Mutating a minibinder against a Reichenbachiella IPExxxVDY family protein

The target is an IPExxxVDY family protein from Reichenbachiella, or possibly one domain of it: MSRSVKKLKLKADYSYDFHLIGIISQSKDYTVSWAINRALDIGLKKESDLEVDLKNAEKLTISNFVFENDFRRFTLLANKVLTETAMTQKLFVPSLGTFDFLLKIEEFEETSDLELLFTALRRSEKIDSIVKLDVKKIKEKESFLF

The starting binder has 72 residues: PKAVIIYDGDALNPTKYRDDGSTTEAIVKTPSALKRVLDFFGDAPVVEAIFLGEISEELLRKFLELIEEHNN

A model of the two together, with the target as the first chain:
């Protein structure tokens, strides 16, 4: 009996039609979420953590904040997980280890306003750097298809 | 691949978006964030540095020094 083969083929066909922004910040996830809400006038809310299966049967639990309106869906993800010792840092997307947070923006209708979003984000004193990332060039790009 | 560094000392100025497929823009407010972003760029040279708003001579010199070291 055939099962889940369509699922694998559909993932291989994904177009990656979302924007991805790398964020450098010294603040905790809830503070960065608040800063983005204030800067963009949106309502990111903490959702269930993303669970990522690592090699060697380890699991990584990623902070996840989401807001959706009629035009866009914003997903803020912590890229770094601190251990109890703070001696070992685990990463959601290792090739993007420079960034403390990743902001995924899905547009349901074509808009022209990405520059306005960048301008608004950089006004936050809680954000030290933002980088517009080219999703298609990221080694682990499939990690963003959840 | 090419990189553009944008320092913005005045949040009121809009940032022009560039998406030509070979250039990545980074908005950076501090030298420590700049160091991390430059490490991310790796071998990609910084081909343009844009300084918006007010910046002290000391901070400007530090930014240019880090960029020159990266491109060297």
């Amino acid at each position: 009996m055939s099962r889940s083969v369509k699922k694998l083929k559909l993932k291989a066909d994904y177009s990656y039609d979302f924007h991805l922004i790398g964020i450098i910040s010294q603040s905790k996830d809830y503070t960065v979420s608040w800063a983005i809400n204030r800067a963009l006038d949106i309502g990111l809310k903490k959702e269930s953590d993303l669970e990522v299966d690592l090699k060697n049967a380890e699991k990584l639990t990623i902070s996840n904040f989401v807001f959706e309106n009629d035009f866009r869906r914003f997903t803020l993800l912590a890229n770094k997980v601190l251990t109890e010792t703070a001696m070992t840092q685990k990463l959601f997307v290792p090739s993007l280890g420079t960034f403390d947070f990743l902001l995924k923006i899905e547009e349901f209708e074509e808009t022209s306003d990405l520059e306005l979003l960048f301008t608004a984000l950089r006004r936050s004193e809680k954000i030290d750097s933002i980088v517009k990332l080219d999703v298609k060039k990221i080694k682990e790009k499939e990690s963003f298809l959840f | 691949p090419k990189a553009v560094i944008i320092y913005d000392g005045d949040a009121l100025n809009p940032t022009k978006y560039r998406d030509d497929g070979s250039t990545t823009e980074a908005i950076v407010k501090t030298p420590s964030a700049l160091k991390r972003v430059l490490d991310f760029f790796g071998d990609a040279p910084v081909v343009e540095a844009i300084f918006l708003g007010e910046i002290s001579e000391e901070l400007l010199r530090k930014f240019l020094e880090l960029i020159e070291e990266h491109n060297n």

The binder's second strand pairs with the target's strand at I130. On one side, binder loops meet the helix carrying target E115, F118 and R122. On the other, the binder's first helix covers target I24, L96, T98 and F99.

All structures and binding outcomes here come from computation, not measurement. Each candidate is compared with the baseline, the best design so far. Mutated residues are the binder's, and the partners they touch are the target's.

Candidate 1. What happens with V28A and R36N? V28 grazes D128 and S129, while R36 packs against I24 and T98, hydrogen-bonds to the T98 backbone and forms a salt bridge with D100.

Prediction: The pair ranks far worse, and the baseline stays. No reliable pose emerges. Short, neutral asparagine cannot keep the salt bridge, a likely cost, though V28A may contribute.

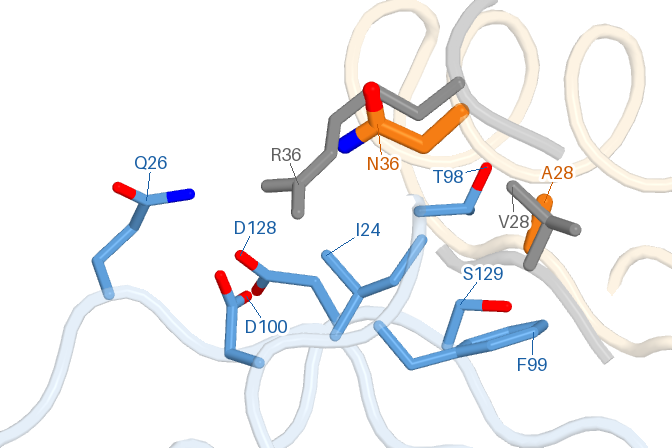
R36N and V28A laid onto the earlier pose, with old side chains gray, new ones orange and target residues, including T98, D100 and D128, blue. Each close-up shows one of several predicted models, with close polar atoms joined by dashes; a bond that most other predictions lack is treated as absent in the text.

Candidate 2. How do S22T and I27W fare? S22 has no lasting contact. I27, on the pairing strand, rests against F118, R122 and I130.

Prediction: They come out ahead and become the baseline. W27 keeps the backbone hydrogen bonds to S129 and I130 and trades F118 for I127, D128 and S129, while binder K29 loses its contacts with R122. T22 remains free, so the broad indole ring is the likelier source of the gain.

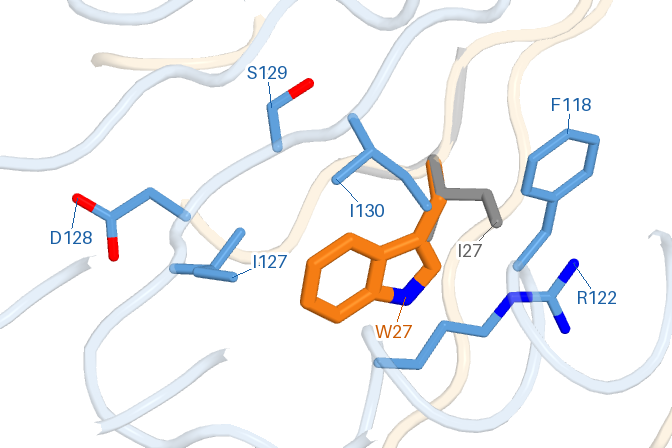
I27W near target F118, R122, I127 and I130.

Candidate 3. What if two valines grow, through V28I and V37I? V28 brushes D128 and S129, and V37, in the first helix, packs against V131.

Prediction: This candidate ranks worse and is dropped. I28 adds nothing, and I37 shifts to I24 and F99. Both position 37 and binder A26 lose their packing on V131, so the extra bulk may disturb the fit there.

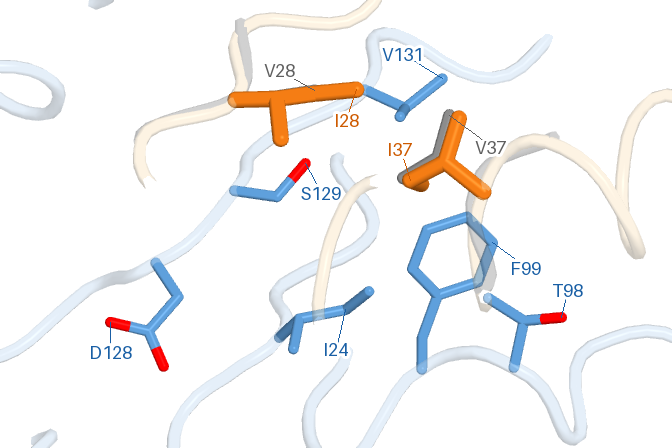
V37I and V28I near target I24, F99, D128 and V131.

Candidate 4. What follows from W27I with D43P? W27 spans R122 and I127 through I130, while loop residue D43 has no regular partner.

Prediction: The pair falls far behind and is discarded. I27 regains F118 but gives up packing on I127, D128 and S129, and P43 makes no steady contact. Losing the ring may hurt and proline may strain the loop, but the contacts alone do not explain so large a drop.

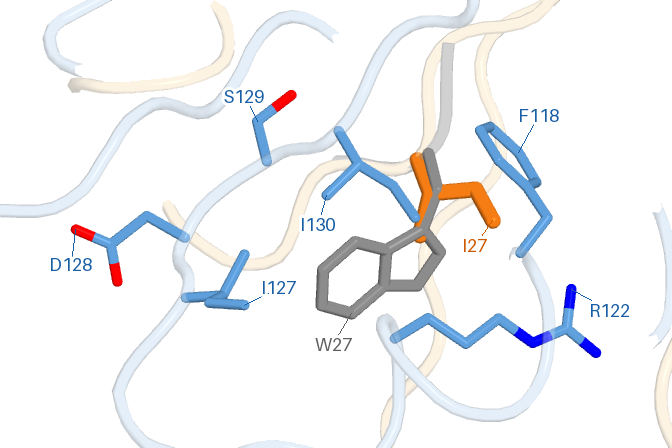
W27I near target F118, R122 and I130.

Candidate 5. What about K29E and F40K? K29 lies against D128 and pairs with its backbone. F40, in the first helix, sits among L96, T98, F99 and L133.

Prediction: They are predicted to destabilize the complex severely and are not kept. The binder finds no dependable pose. Either change could be responsible, since one puts a charge into a hydrophobic patch and the other sets an acid beside D128.

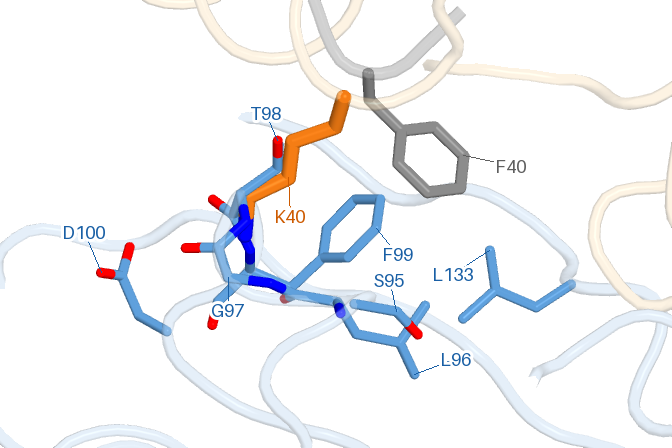
F40K laid onto the earlier pose, near target L96, T98, F99 and L133.

Candidate 6. How do A11D and W27D compare with the baseline? Loop residue A11 touches R122 and R123, and W27 also lies against R122.

Prediction: The candidate ranks worse, leaving the baseline in place. D27 forms a salt bridge with R122 but loses packing on I127 through S129, and D11 has only a backbone hydrogen bond to R123. An exposed ion pair probably does not repay the lost packing.

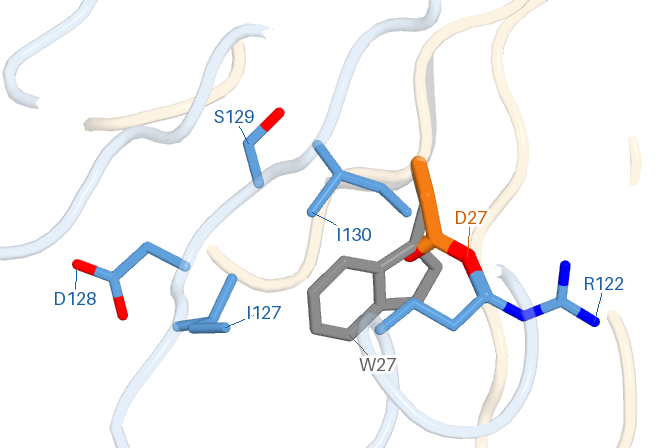
W27D near target R122, I127 and I130.

Candidate 7. What do T30R and A33K do? T30 only skims D128, and A33, in the first helix, packs against I24 and D128.

Prediction: They come out far behind and are set aside. No trustworthy pose is found. Although positive charges might seem suited to D128, lysine may simply be too long for the space alanine fills, and R30 could add to the trouble.

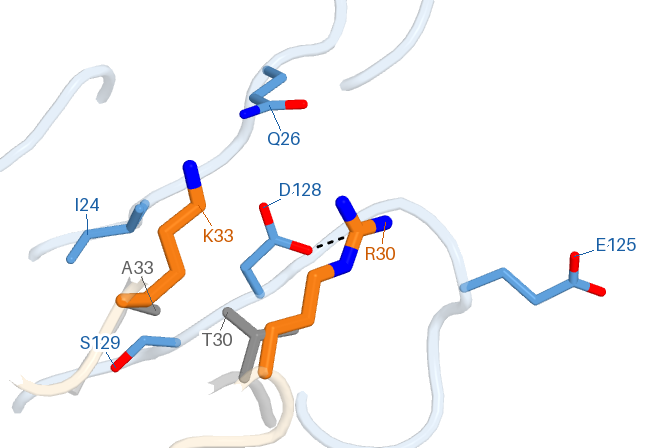
A33K and T30R near target I24, Q26 and D128.

Candidate 8. Where does W27I with T30N land? W27 covers R122 and the stretch from I127 to I130, and T30 hardly reaches D128.

Prediction: It ranks worse, so the baseline holds. N30 gains a hydrogen bond to D128, but I27 packs only against R122 and I130. The new bond apparently cannot offset the smaller side chain at 27.

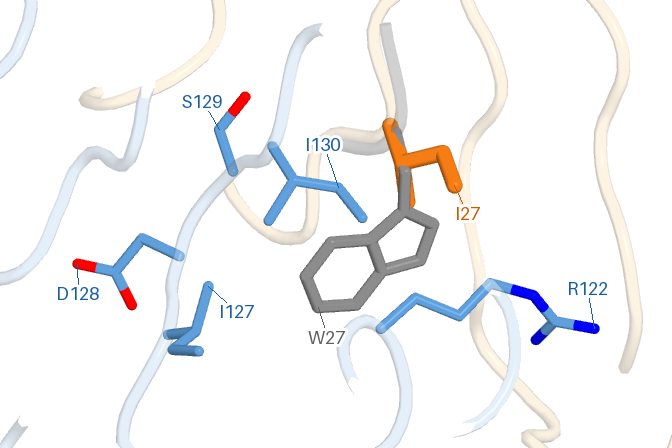
W27I near target R122, D128 and I130.

Candidate 9. What comes of L12N and Y17F? L12 has no stable contact. Y17, in a loop, packs against E115, F118 and K132, with a backbone hydrogen bond to E115.

Prediction: The pair is predicted to stabilize the complex and becomes the baseline. F17 keeps those contacts and adds L114, while N12 lightly touches R122 and R123. Binder T15 gains packing on F118 and hydrogen bonds with T119, though W27 leaves I127 and D128. Removing the hydroxyl may seat the loop better, but N12 could share the credit.

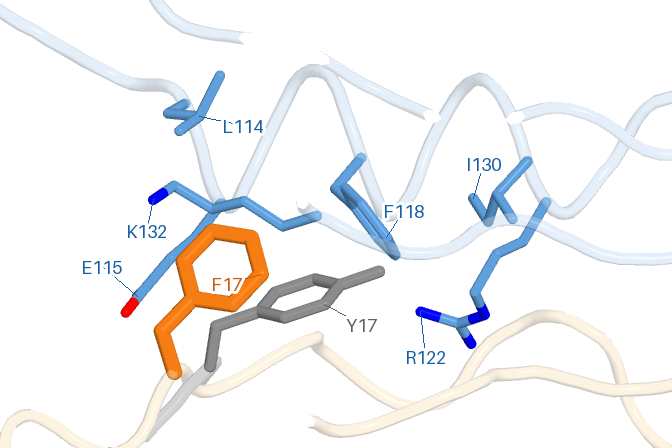
Y17F near target L114, E115, F118 and K132.

Candidate 10. What is the effect of A11P with W27I? A11 touches R123, and W27 now rests on F118 and R122.

Prediction: This one comes out behind and is not carried forward. P11 keeps the R123 packing and adds a backbone hydrogen bond, while I27 swaps F118 for I130. Removal of tryptophan is the feature shared with other losing candidates, making it the main suspect.

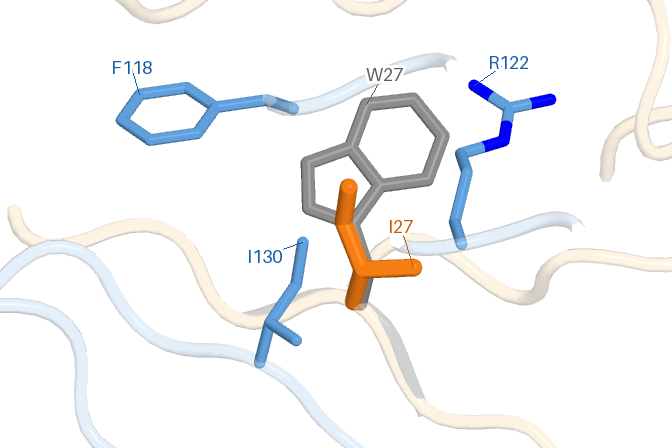
W27I near target F118, R122 and I130.

Candidate 11. How do N12Q and A26M perform? N12 grazes R122 and R123, and A26, on the pairing strand, just reaches I130 and V131.

Prediction: They rank far worse and are dropped. M26 packs against V131, and Q12 only brushes R123. Methionine might crowd the paired strands, but the contacts show no clear cause.

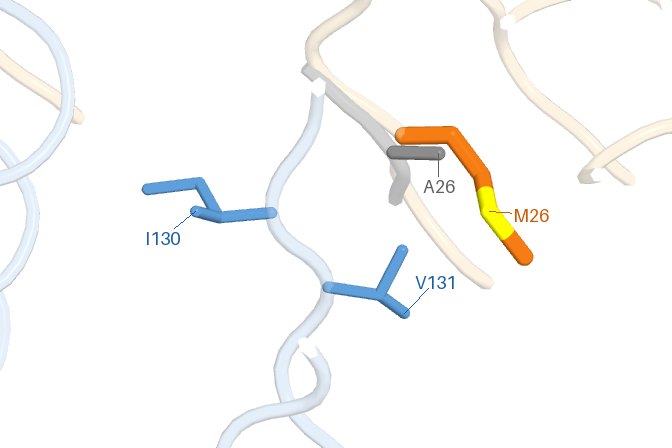
A26M near target I130 and V131.

Candidate 12. What results from F17M and K29E? F17 packs against L114, E115, F118 and K132. K29 now hydrogen-bonds to the backbone of R122, S124 and I127, besides pairing with D128.

Prediction: The mutations are predicted to destabilize the complex, and the baseline stands. M17 loses L114, F118 and the bond to E115, and binder T15 lets go of F118 and T119. E29 keeps only its D128 contacts, as expected of a side chain that cannot donate hydrogen bonds to backbone carbonyls. A pose survives, hinting that F40K was the more disruptive change in candidate 5.

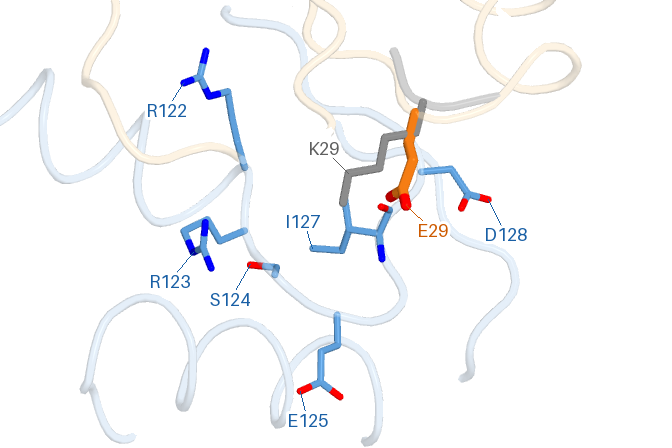
K29E near target R122, S124, I127 and D128.

Candidate 13. What happens with E25D and A33V? E25 lightly touches I130, V131 and K132, and A33 fits against I24 and D128.

Prediction: The candidate lands far behind and is discarded. D25 keeps the same faint contacts, while V33 adds S129 and binder K29 loses its packing on I127. As with lysine, position 33 may lack room, although aspartate also suits a strand poorly.

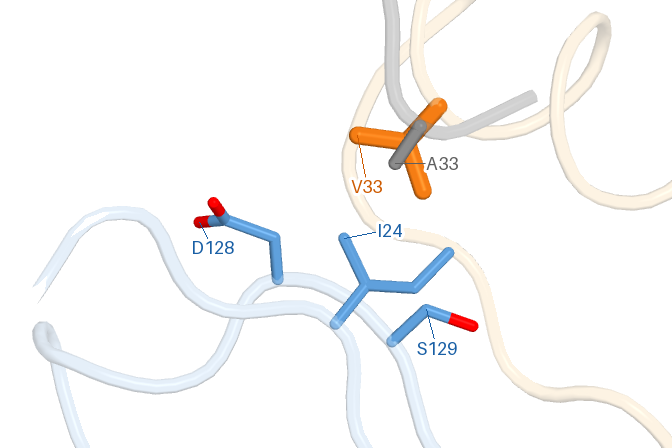
A33V near target I24, D128 and S129.

Candidate 14. And K16P with A26I? Loop residue K16 skims E115, and A26 skims I130 and V131.

Prediction: The pair ranks far worse and is not kept. I26 packs against V131 and P16 still skims E115, but binder D8 loses its salt bridge to R122 and T15 loses its packing on F118. Proline may distort the loop, or bulk at 26 may shift the binder, as suspected for methionine.

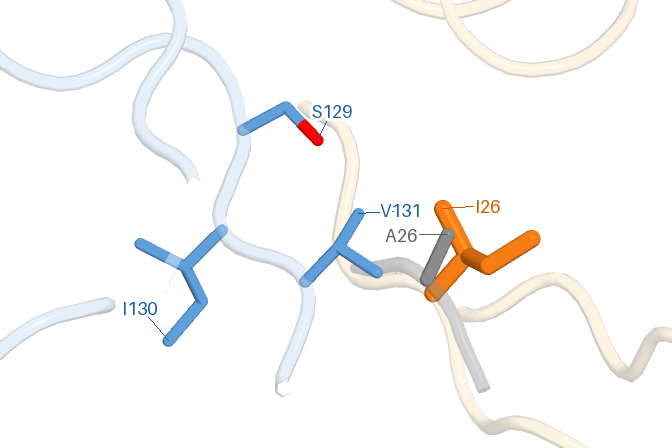
A26I near target S129, I130 and V131.

Candidate 15. What do K16G and F17L bring? K16 makes slight contact with E115, while F17 lies among L114, E115, F118 and K132.

Prediction: They come out behind, so the baseline remains. G16 has no steady partner, L17 barely reaches E115, and binder T15 loses F118 and its T119 backbone bonds. Like methionine, leucine seems a poor substitute for the ring, and glycine may loosen the loop further.

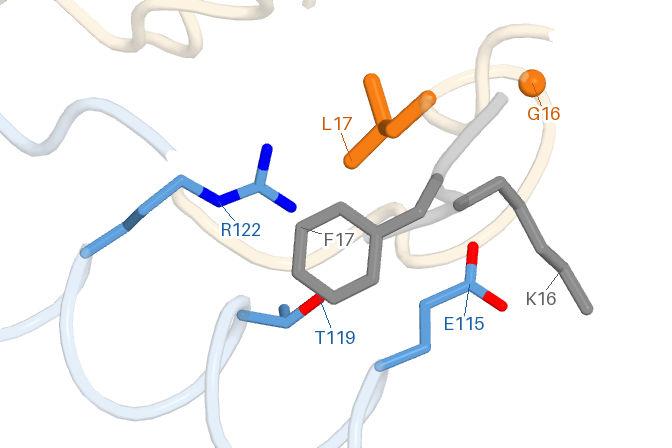
F17L and K16G near target E115, T119 and R122, with the old binder laid onto the new pose.

Candidate 16. How does A11P fare with K16V? A11 packs against R123, and K16 grazes E115.

Prediction: This combination ranks better and becomes the baseline. P11 and V16 keep much the same contacts, but their binder neighbors gain: the D10 backbone bonds to R122, T15 packs against E115, and D19 forms a salt bridge with K132. Proline and branched valine both restrict the backbone and may hold the loop in a useful shape. The result also supports blaming W27I in candidate 10.

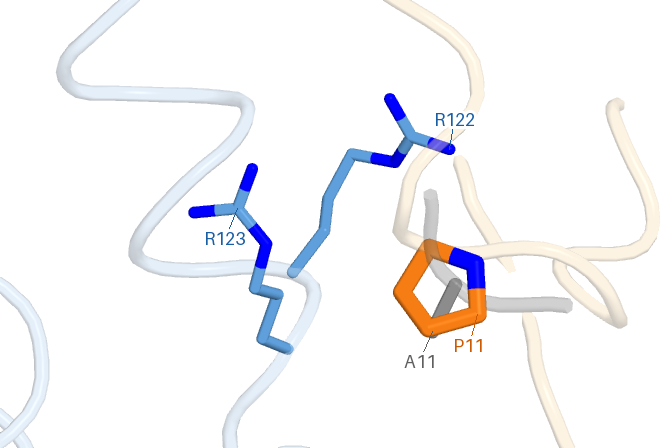
A11P near target R122 and R123.

Candidate 17. What follows from V16I and W27Q? V16 brushes E115, and W27 packs against F118 and R122.

Prediction: They are predicted to destabilize the complex greatly and are dropped. Q27 keeps R122 and the strand pairing but loses F118, and I16 adds nothing. Binder D10, P11 and T15 each lose a contact, suggesting that the ring helps support the loop, though I16 may also disturb it.

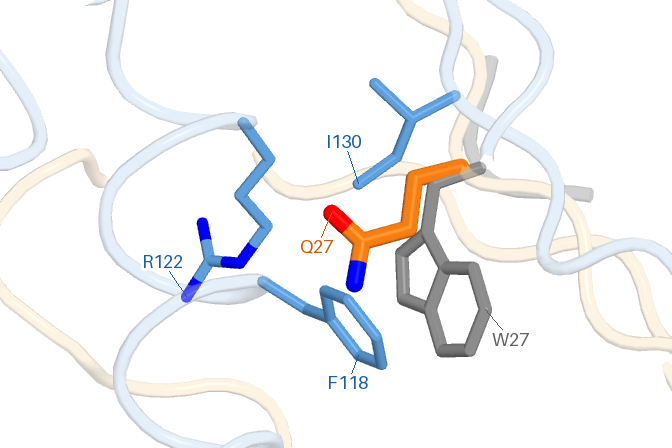
W27Q near target F118, R122 and I130.

Candidate 16 is the best design overall. It carries A11P, L12N, K16V, Y17F, S22T and I27W, has a confidently modelled interface and ranks far better than the start in the prediction.

Its sequence is: PKAVIIYDGDPNNPTVFRDDGTTTEAWVKTPSALKRVLDFFGDAPVVEAIFLGEISEELLRKFLELIEEHNN

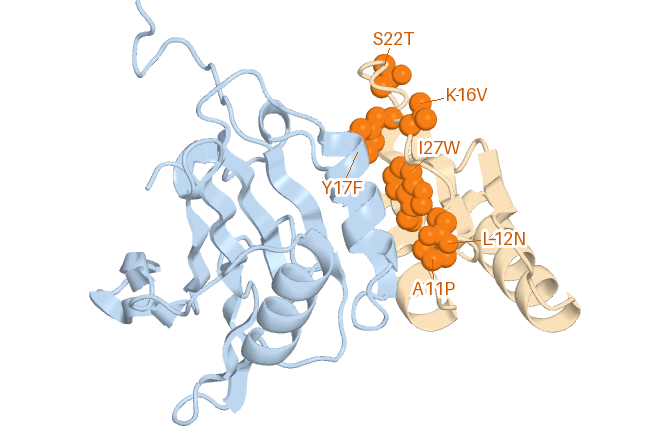
The final complex, with the target pale blue, the binder pale orange and side chains that differ from the start as orange spheres.

What does this target want from a binder? Because mutations came in pairs, individual roles remain inferences. The predictions favor a strand paired with target I130, flanked by aromatic side chains: W27 against F118 and R122, and F17 against L114, E115, F118 and K132. They also favor a restrained loop with P11 and V16, in a design where binder D8 and D19 form salt bridges with target R122 and K132 and T15 hydrogen-bonds to T119.

Elsewhere, they favor keeping lysine at 29 to bond to the target's backbone, arginine at 36 to meet D100, and phenylalanine at 40 to cover L96, F99 and L133. The changes to avoid are losing the rings at 17 and 27, enlarging the alanines at 26 and 33, and putting a charge into the hydrophobic patch under F40.